# Minibinder design against methylated-DNA--[protein]-cysteine S-methyltransferase

The target was methylated-DNA--[protein]-cysteine S-methyltransferase from Pseudomonadota.

Target sequence: MSPLGALSVGSTARGLCHVGFGGAADLRKEVLKVRPRAVIVEDGDRARACLKEILALLEDPRRPYEGPLDILGTGFQTAVWTALRDIPAGERRTYSDLARHVGAPTAVRAVAGACAANRLAVVIPCHRVVRSTGDISGYRWGRSVKAALLAREAR

Starting binder sequence: DDDDDDDDDDDDDRIVLYPALTYKARRVGGNDKDVFVYFLSVDGSKGKLRVRTDLSPDEIIALIARRFLELLDRLDERERRRR

Structure prediction before any mutation:
């Protein structure tokens, strides 16, 4: 087994479009699945500033992210992701809270699906959503990462 | 009649991928005060981070993030000099 930790980012001319706790090969596959005609280039200079912002957020989660974003999703996904961005570091919401917030109080599974489809780890803080029981639930990039992010933000 | 929808020419985005930050931990030591040594890599730059095994995950993620910021700063400095 290869439990290597990794962090990868991708951006368009319009802004940051992918952030994941995974390797560049995995991110490439995810990008092409969402944007099948994308032309992928490797260029460290411009993406490096975005990567530094993500690392700064990992170090100090109360820091605002002020960079441009290029988020591609359905109208429902976008509504959920927008609501996620309003959850402050140190706070949590339940999936039911989000379902009510976006006007779909019975769509808890669909909200959880939108959270799992999040393409921007940390910047869209889906790790701040937990079950009403207090169980932190799953995380696209692993429960241990979610737990660490939540513990960091509790300080 | 078929209105052939034109190609989505504006869907051809150039996406800049940054080489992944990677880190791997190895437990090192021969007593109860073992440490994790994290081997960090980004864009050809390498670093190490030694942490006590009793640090919490939130402390470790912050230390890893800071060390990568230091590595990226060195990469930026080299690029600035090449200019």
């Amino acid at each position: 087994m290869s439990p290597l930790g990794a962090l990868s980012v991708g951006s368009t001319a319009r802004g940051l479009c992918h952030v994941g706790f995974g390797g560049a090969a995995d991110l490439r596959k995810e990008v092409l699945k969402v944007r099948p005609r994308a032309v992928i280039v490797e260029d460290g200079d411009r993406a490096r500033a975005c990567l530094k912002e993500i690392l700064a957020l990992l170090e100090d989660p109360r820091r605002p992210y002020e960079g441009p974003l290029d988020i591609l999703g359905t109208g429902f996904q976008t509504a959920v992701w927008t609501a996620l961005r309003d959850i402050p570091a140190g706070e949590r919401r339940t999936y039911s809270d989000l379902a009510r917030h976006v006007g779909a109080p019975t769509a808890v599974r669909a909200v959880a699906g939108a959270c799992a489809a999040n393409r921007l780890a940390v910047v869209i803080p889906c790790h701040r959503v937990v079950r009403s029981t207090g169980d932190i639930s799953g995380y696209r990039w692993g429960r241990s990462v979610k737990a660490a992010l939540l513990a960091r933000e509790a300080r | 009649d078929d209105d052939d929808d034109d190609d989505d020419d504006d869907d051809d985005d150039r996406i800049v991928l940054y080489p992944a930050l990677t880190y791997k931990a190895r437990r090192v030591g021969g007593n109860d005060k073992d440490v994790f040594v994290y081997f960090l890599s980004v864009d050809g730059s390498k670093g190490k981070l030694r942490v006590r095994t009793d640090l919490s995950p939130d402390e470790i993620i912050a230390l890893i993030a800071r060390r990568f910021l230091e590595l990226l700063d060195r990469l930026d400095e080299r690029e600035r000099r090449r200019r």

All structures and binding effects described here were predicted by computation, and none was measured.

1. The binder mutation D13N increased predicted affinity and became the baseline. In its loop, the aspartate had touched target T12 and formed a salt bridge with target R14, but it also lay near the negative target D70. Asparagine kept only the backbone hydrogen bond to target V39. Relief from charge repulsion may have outweighed the lost contacts.

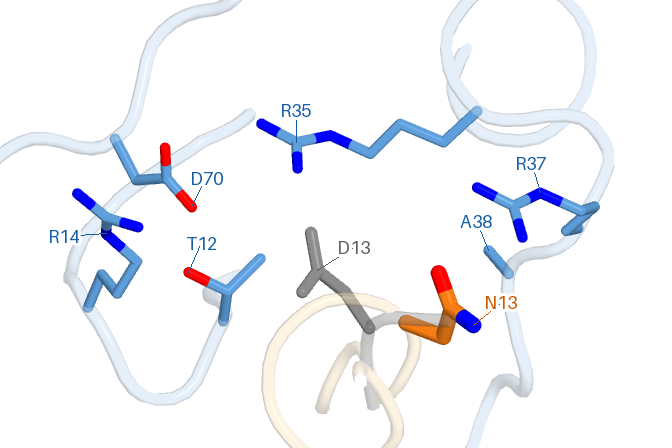
Binder D13N, with the old side chain in gray, the new one in orange, and target residues including T12, R14 and D70 in blue. Here and below, any dashes link polar atoms that lie close in one sampled model; the description keeps to bonds found in a majority of the models.

2. D58N, in the binder's helix, made the modelled interaction much weaker and was dropped. Both side chains rested against target A151 and R152, but the neutral amide lost the salt bridge to target R155. Since the two residues are similar in shape, this arginine-rich patch probably favored a negative charge.

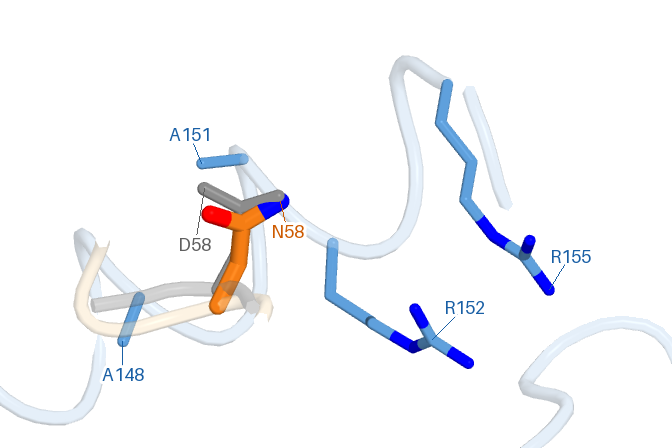
Binder D58N beside target A148, A151, R152 and R155.

3. With L17D in its first strand, the binder was far less likely to bind, by the model, and leucine stayed. It had packed against target L27 and I40 while its backbone paired with target V41. The variant could not be placed reliably, so its contacts were unknown. The cost of burying a charge among hydrophobic side chains was a plausible cause.

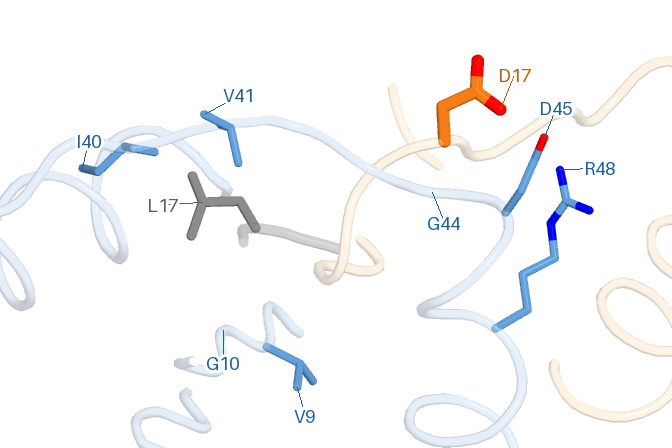
Binder L17D, laid onto the earlier design's pose, near target V9, I40 and V41.

4. Predicted affinity fell sharply with the helix mutation F68Q, which was discarded. Glutamine still touched target L55, as phenylalanine had, but a polar amide presumably covered that leucine less well than an aromatic ring. Although some contacts appeared elsewhere, binder L21 lost target L51, binder D58 lost target A151, and binder D43 lost its salt bridge to target R48.

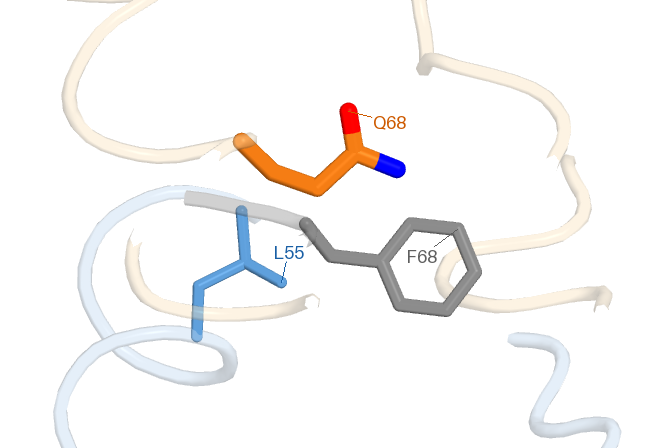
Binder F68Q next to target L55.

5. L75Q weakened the modelled interaction, so the baseline stood. Leucine, further along the binder's helix, had lain against target R48, and glutamine formed a hydrogen bond to that arginine instead. Such a bond competes with water and may have been worth less than the leucine's nonpolar surface or its support for the helix.

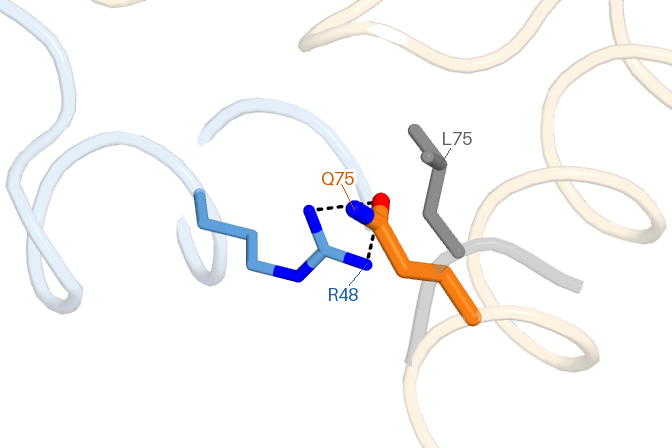
Binder L75Q next to target R48.

6. Y18H and L69P together greatly decreased predicted affinity, and neither was kept. Binder Y18, in a loop, had contacted target V9, A47, C50 and L51 and hydrogen-bonded to target S11. Binder L69, in the helix, had touched target K52 and L55. No dependable bound structure emerged for the variant. Histidine offers less hydrophobic surface and proline disrupts helices, so either or both could have been responsible.

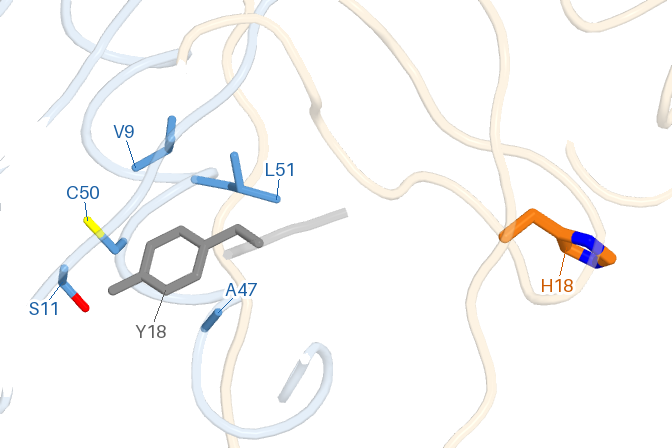
Binder Y18H, laid onto the earlier design's pose, among target V9, S11, A47, C50 and L51.

7. Y23W, in the binder's second strand, made the modelled interaction stronger and joined D13N in the baseline. Tryptophan preserved the packing and backbone hydrogen bond with target G5 and also reached target A6. Its broader ring probably suited the open surface left by these small residues. The gain came even though binder Y18 lost its backbone bond to target V9 and binder D43 its salt bridge to target R48.

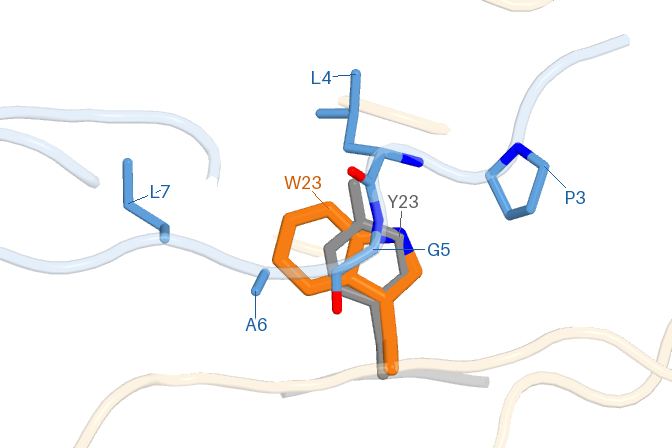
Binder Y23W along target P3, L4, G5, A6 and L7.

8. By the model, A65P left the binder much less likely to bind, and it was rejected. Alanine had touched target L55, while proline also reached target L58 and E59. However, binder D58 and A62 both lost contact with target R152. Proline lacks the backbone NH that a helix needs, and the resulting strain may have cost more than the extra packing returned.

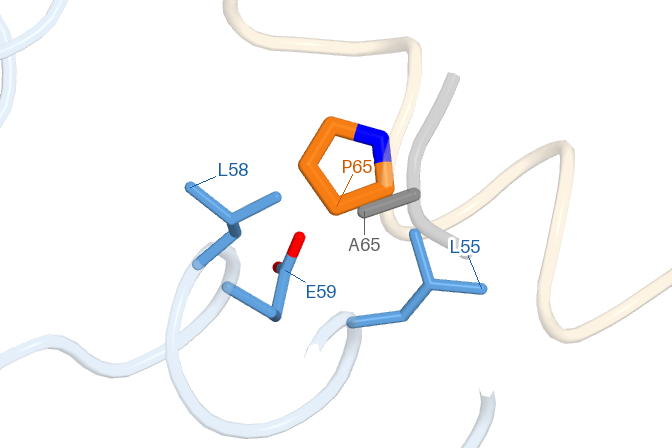
Binder A65P facing target L55, L58 and E59.

9. E59Q left predicted affinity about the same and was not adopted. The binder's helical glutamate had both packed against target R155 and formed a salt bridge with it, and glutamine kept just the packing. Binder E79 also lost its salt bridge to target R48. Charge thus appeared dispensable at binder position 59, in contrast to neighboring position 58.

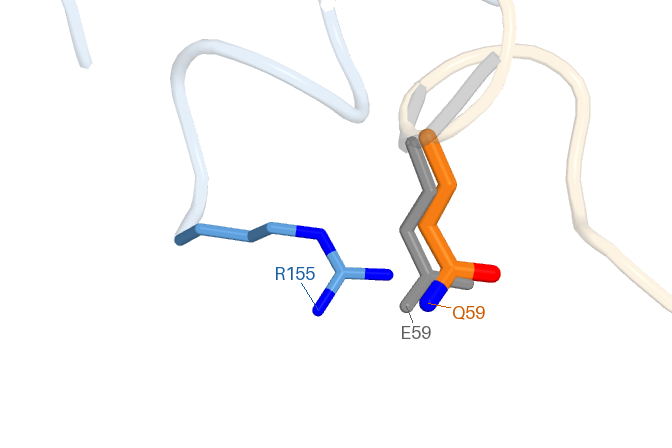
Binder E59Q beside target R155.

10. The modelled interaction was essentially unchanged by A20I, so alanine remained in this binder loop. Isoleucine kept the contact with target A24 and exchanged target G23 for S8. Nearby, binder Y18 gained contacts with target V9 and S11 while losing target G44 and R48. These exchanges may have roughly cancelled.

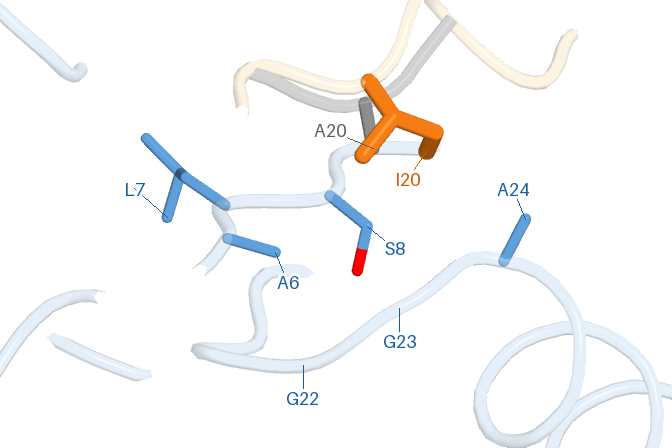
Binder A20I near target S8, G23 and A24.

11. I61D caused a large decrease in predicted affinity and was set aside. In the binder's helix, isoleucine had only grazed target L58 and L149, whereas aspartate touched target M1. Binder D58, A62 and A65 lost their respective contacts with target A151, R152 and L55. A charge facing these leucines may have unsettled that whole stretch of helix.

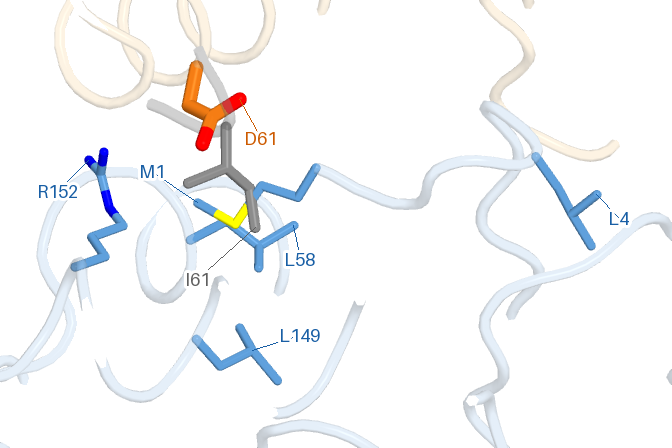
Binder I61D among target M1, L4, L58, L149 and R152.

12. L75Y made the design less likely to bind, by the model, and leucine was retained. In this baseline it only brushed target R48. Tyrosine packed against that arginine, while binder E79 lost both its salt bridge to target R48 and its unfavorable approach to target D45. As with glutamine, a new interaction with the arginine did not help, suggesting that leucine mattered partly for the binder's own helix.

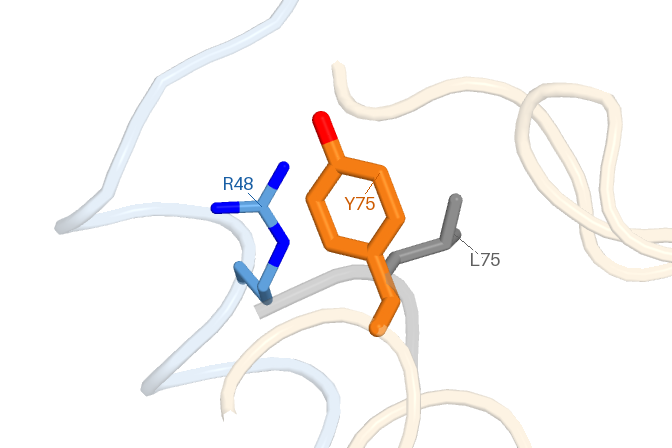
Binder L75Y next to target R48.

13. N13D combined with L69K produced no clear change in predicted affinity, and the baseline was kept. Binder position 13 held its backbone bond to target V39. In the helix, lysine kept the leucine's contact with target L55, lost target K52 and gained a salt bridge to target E59. Because N13D reversed an earlier gain, the lysine may have compensated, but it was never tested alone.

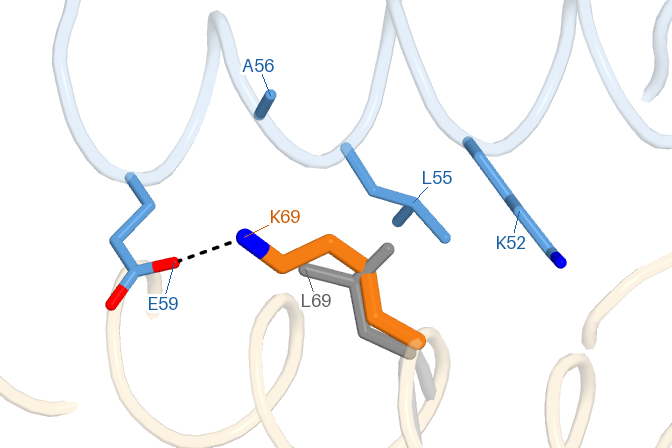
Binder L69K facing target K52, L55, A56 and E59.

14. The modelled interaction became far weaker with W23K and D58Y, and both were dropped. In the baseline, binder W23 had covered target G5 and A6, and binder D58 had touched target A151 and R152 and paired with target R155. The variant's position on the target was uncertain. Losing either the ring or the negative charge could have hurt, and their effects could not be separated.

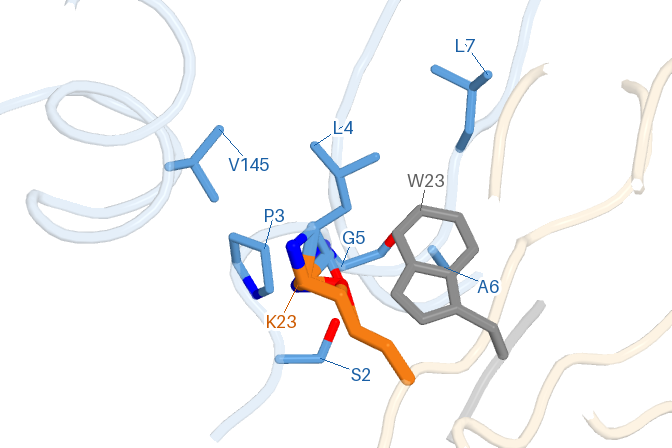
Binder W23K near target P3, L4, G5, A6 and V145.

15. With S56A, the design was about as likely to bind as before, by the model, and serine stayed. Either side chain in this binder loop made only marginal contact with target R155, so the hydroxyl seemed to contribute little. New backbone bonds from binder L17 and Y18 to target D43 and V9, respectively, brought no evident benefit.

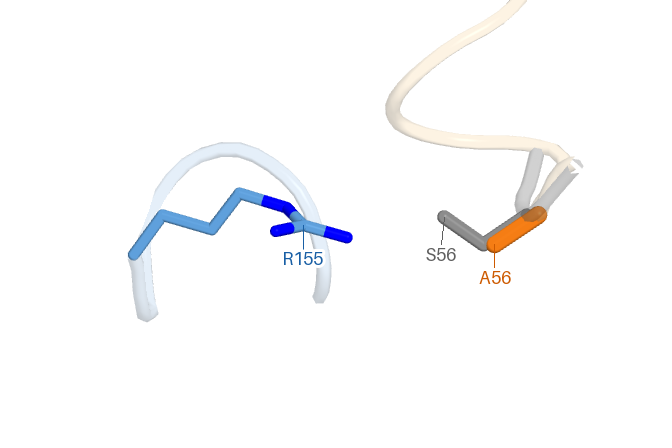
Binder S56A beside target R155.

16. V16E, in the binder's first strand, decreased predicted affinity and was not carried forward. Glutamate kept the backbone bond to target S11 and traded valine's packing against target D43 for G44 and R46. It also formed a salt bridge with target R46 and hydrogen bonds to the backbone of target R46 and A47. However, binder I15, Y18 and A20 each lost packing, and binder D43 came near the like-charged target D43. Those shifts, with the cost of stripping water from a carboxylate, may have outweighed the new bonds.

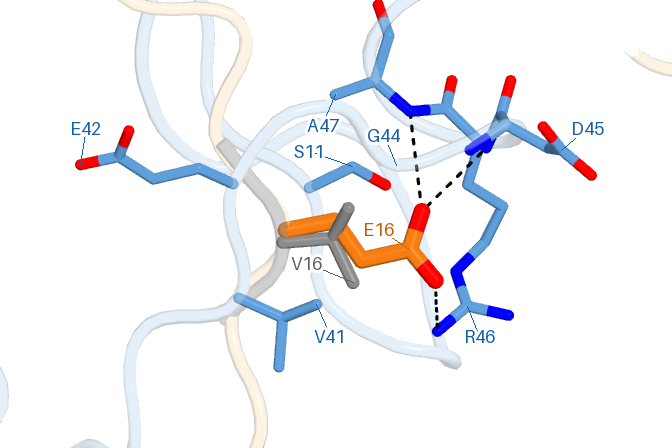
Binder V16E among target S11, V41, G44, R46 and A47.

17. Predicted affinity held roughly steady with I15L, and the baseline kept isoleucine in its first strand. Leucine lost target R35 and A38 but preserved the packing against target T12, C17 and V31 and the backbone bonds to target V39 and V41. This site apparently accepted either hydrophobic shape.

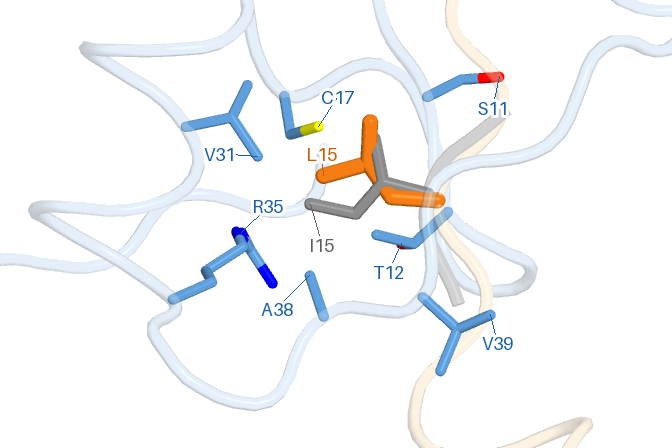
Binder I15L among target T12, C17, V31, R35 and A38.

18. N13I and L21A together strengthened the modelled interaction, and both entered the baseline. Isoleucine kept the loop's backbone bond to target V39. In the second strand, alanine kept the backbone bond to target L7 but gave up the leucine's packing against target L7, L51 and L55. The contacts did not explain the gain, and neither mutation could be credited alone.

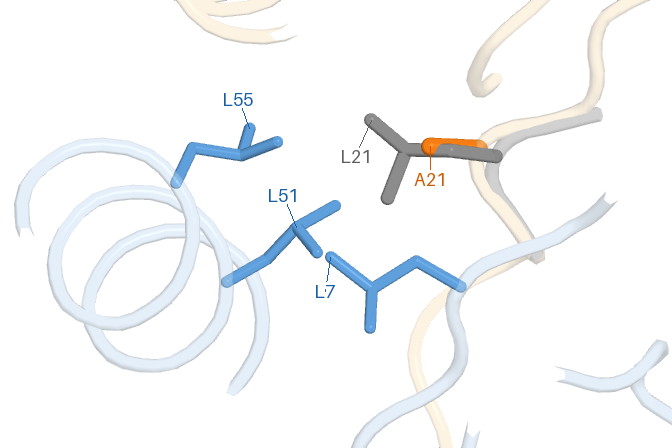
Binder L21A facing target L7, L51 and L55.

19. D58V lowered predicted affinity steeply and was rejected. Valine touched target A151 and R152, just as aspartate had. This baseline showed no salt bridge from binder D58 to target R155, so that bond alone could not account for the preference for aspartate. Broader attraction to the nearby arginines, or a role near the start of the binder's helix, would fit all the replacements tried here.

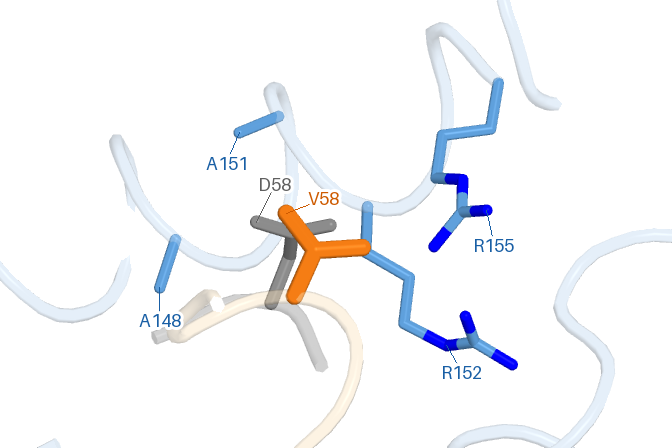
Binder D58V beside target A148, A151, R152 and R155.

The best design came from round 18 and differed from the start by D13I, L21A and Y23W. Its predicted affinity was far higher than that of the starting binder, and its interface was modelled with confidence.

Final binder sequence: DDDDDDDDDDDDIRIVLYPAATWKARRVGGNDKDVFVYFLSVDGSKGKLRVRTDLSPDEIIALIARRFLELLDRLDERERRRR

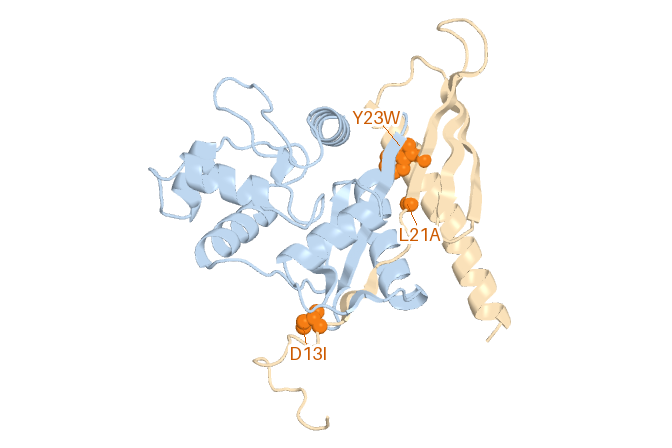
The final complex, with the target in pale blue, the binder in pale orange and the side chains that differ from the start as orange spheres.

Overall, the predictions favored a binder that paired its backbone with the target's strands and laid a helix against the target's helices. Binder positions 13 to 18 hydrogen-bonded to target V9, S11, V39 and V41, and positions 21 to 25 to target P3, G5 and L7. Along these binder segments, the preferred side chains were neutral at 13, isoleucine or leucine at 15, hydrophobic at 16 and 17, and tryptophan at 23. Tyrosine remained well packed at 18, and alanine sufficed at 21 alongside I13.

On the binder's helix, the model favored aspartate at 58 near target R152 and R155, isoleucine at 61, alanine at 65 and phenylalanine at 68 against target L55, and leucine at 75. Binder L69 and L72 added packing, while binder R66, D73 and D76, which were never varied, formed salt bridges with target E59, K52 and R48. The predictions argued against acidic residues at binder positions 16, 17 and 61, a polar replacement at 68, proline within the helix, and replacing D58, even where such changes created new contacts.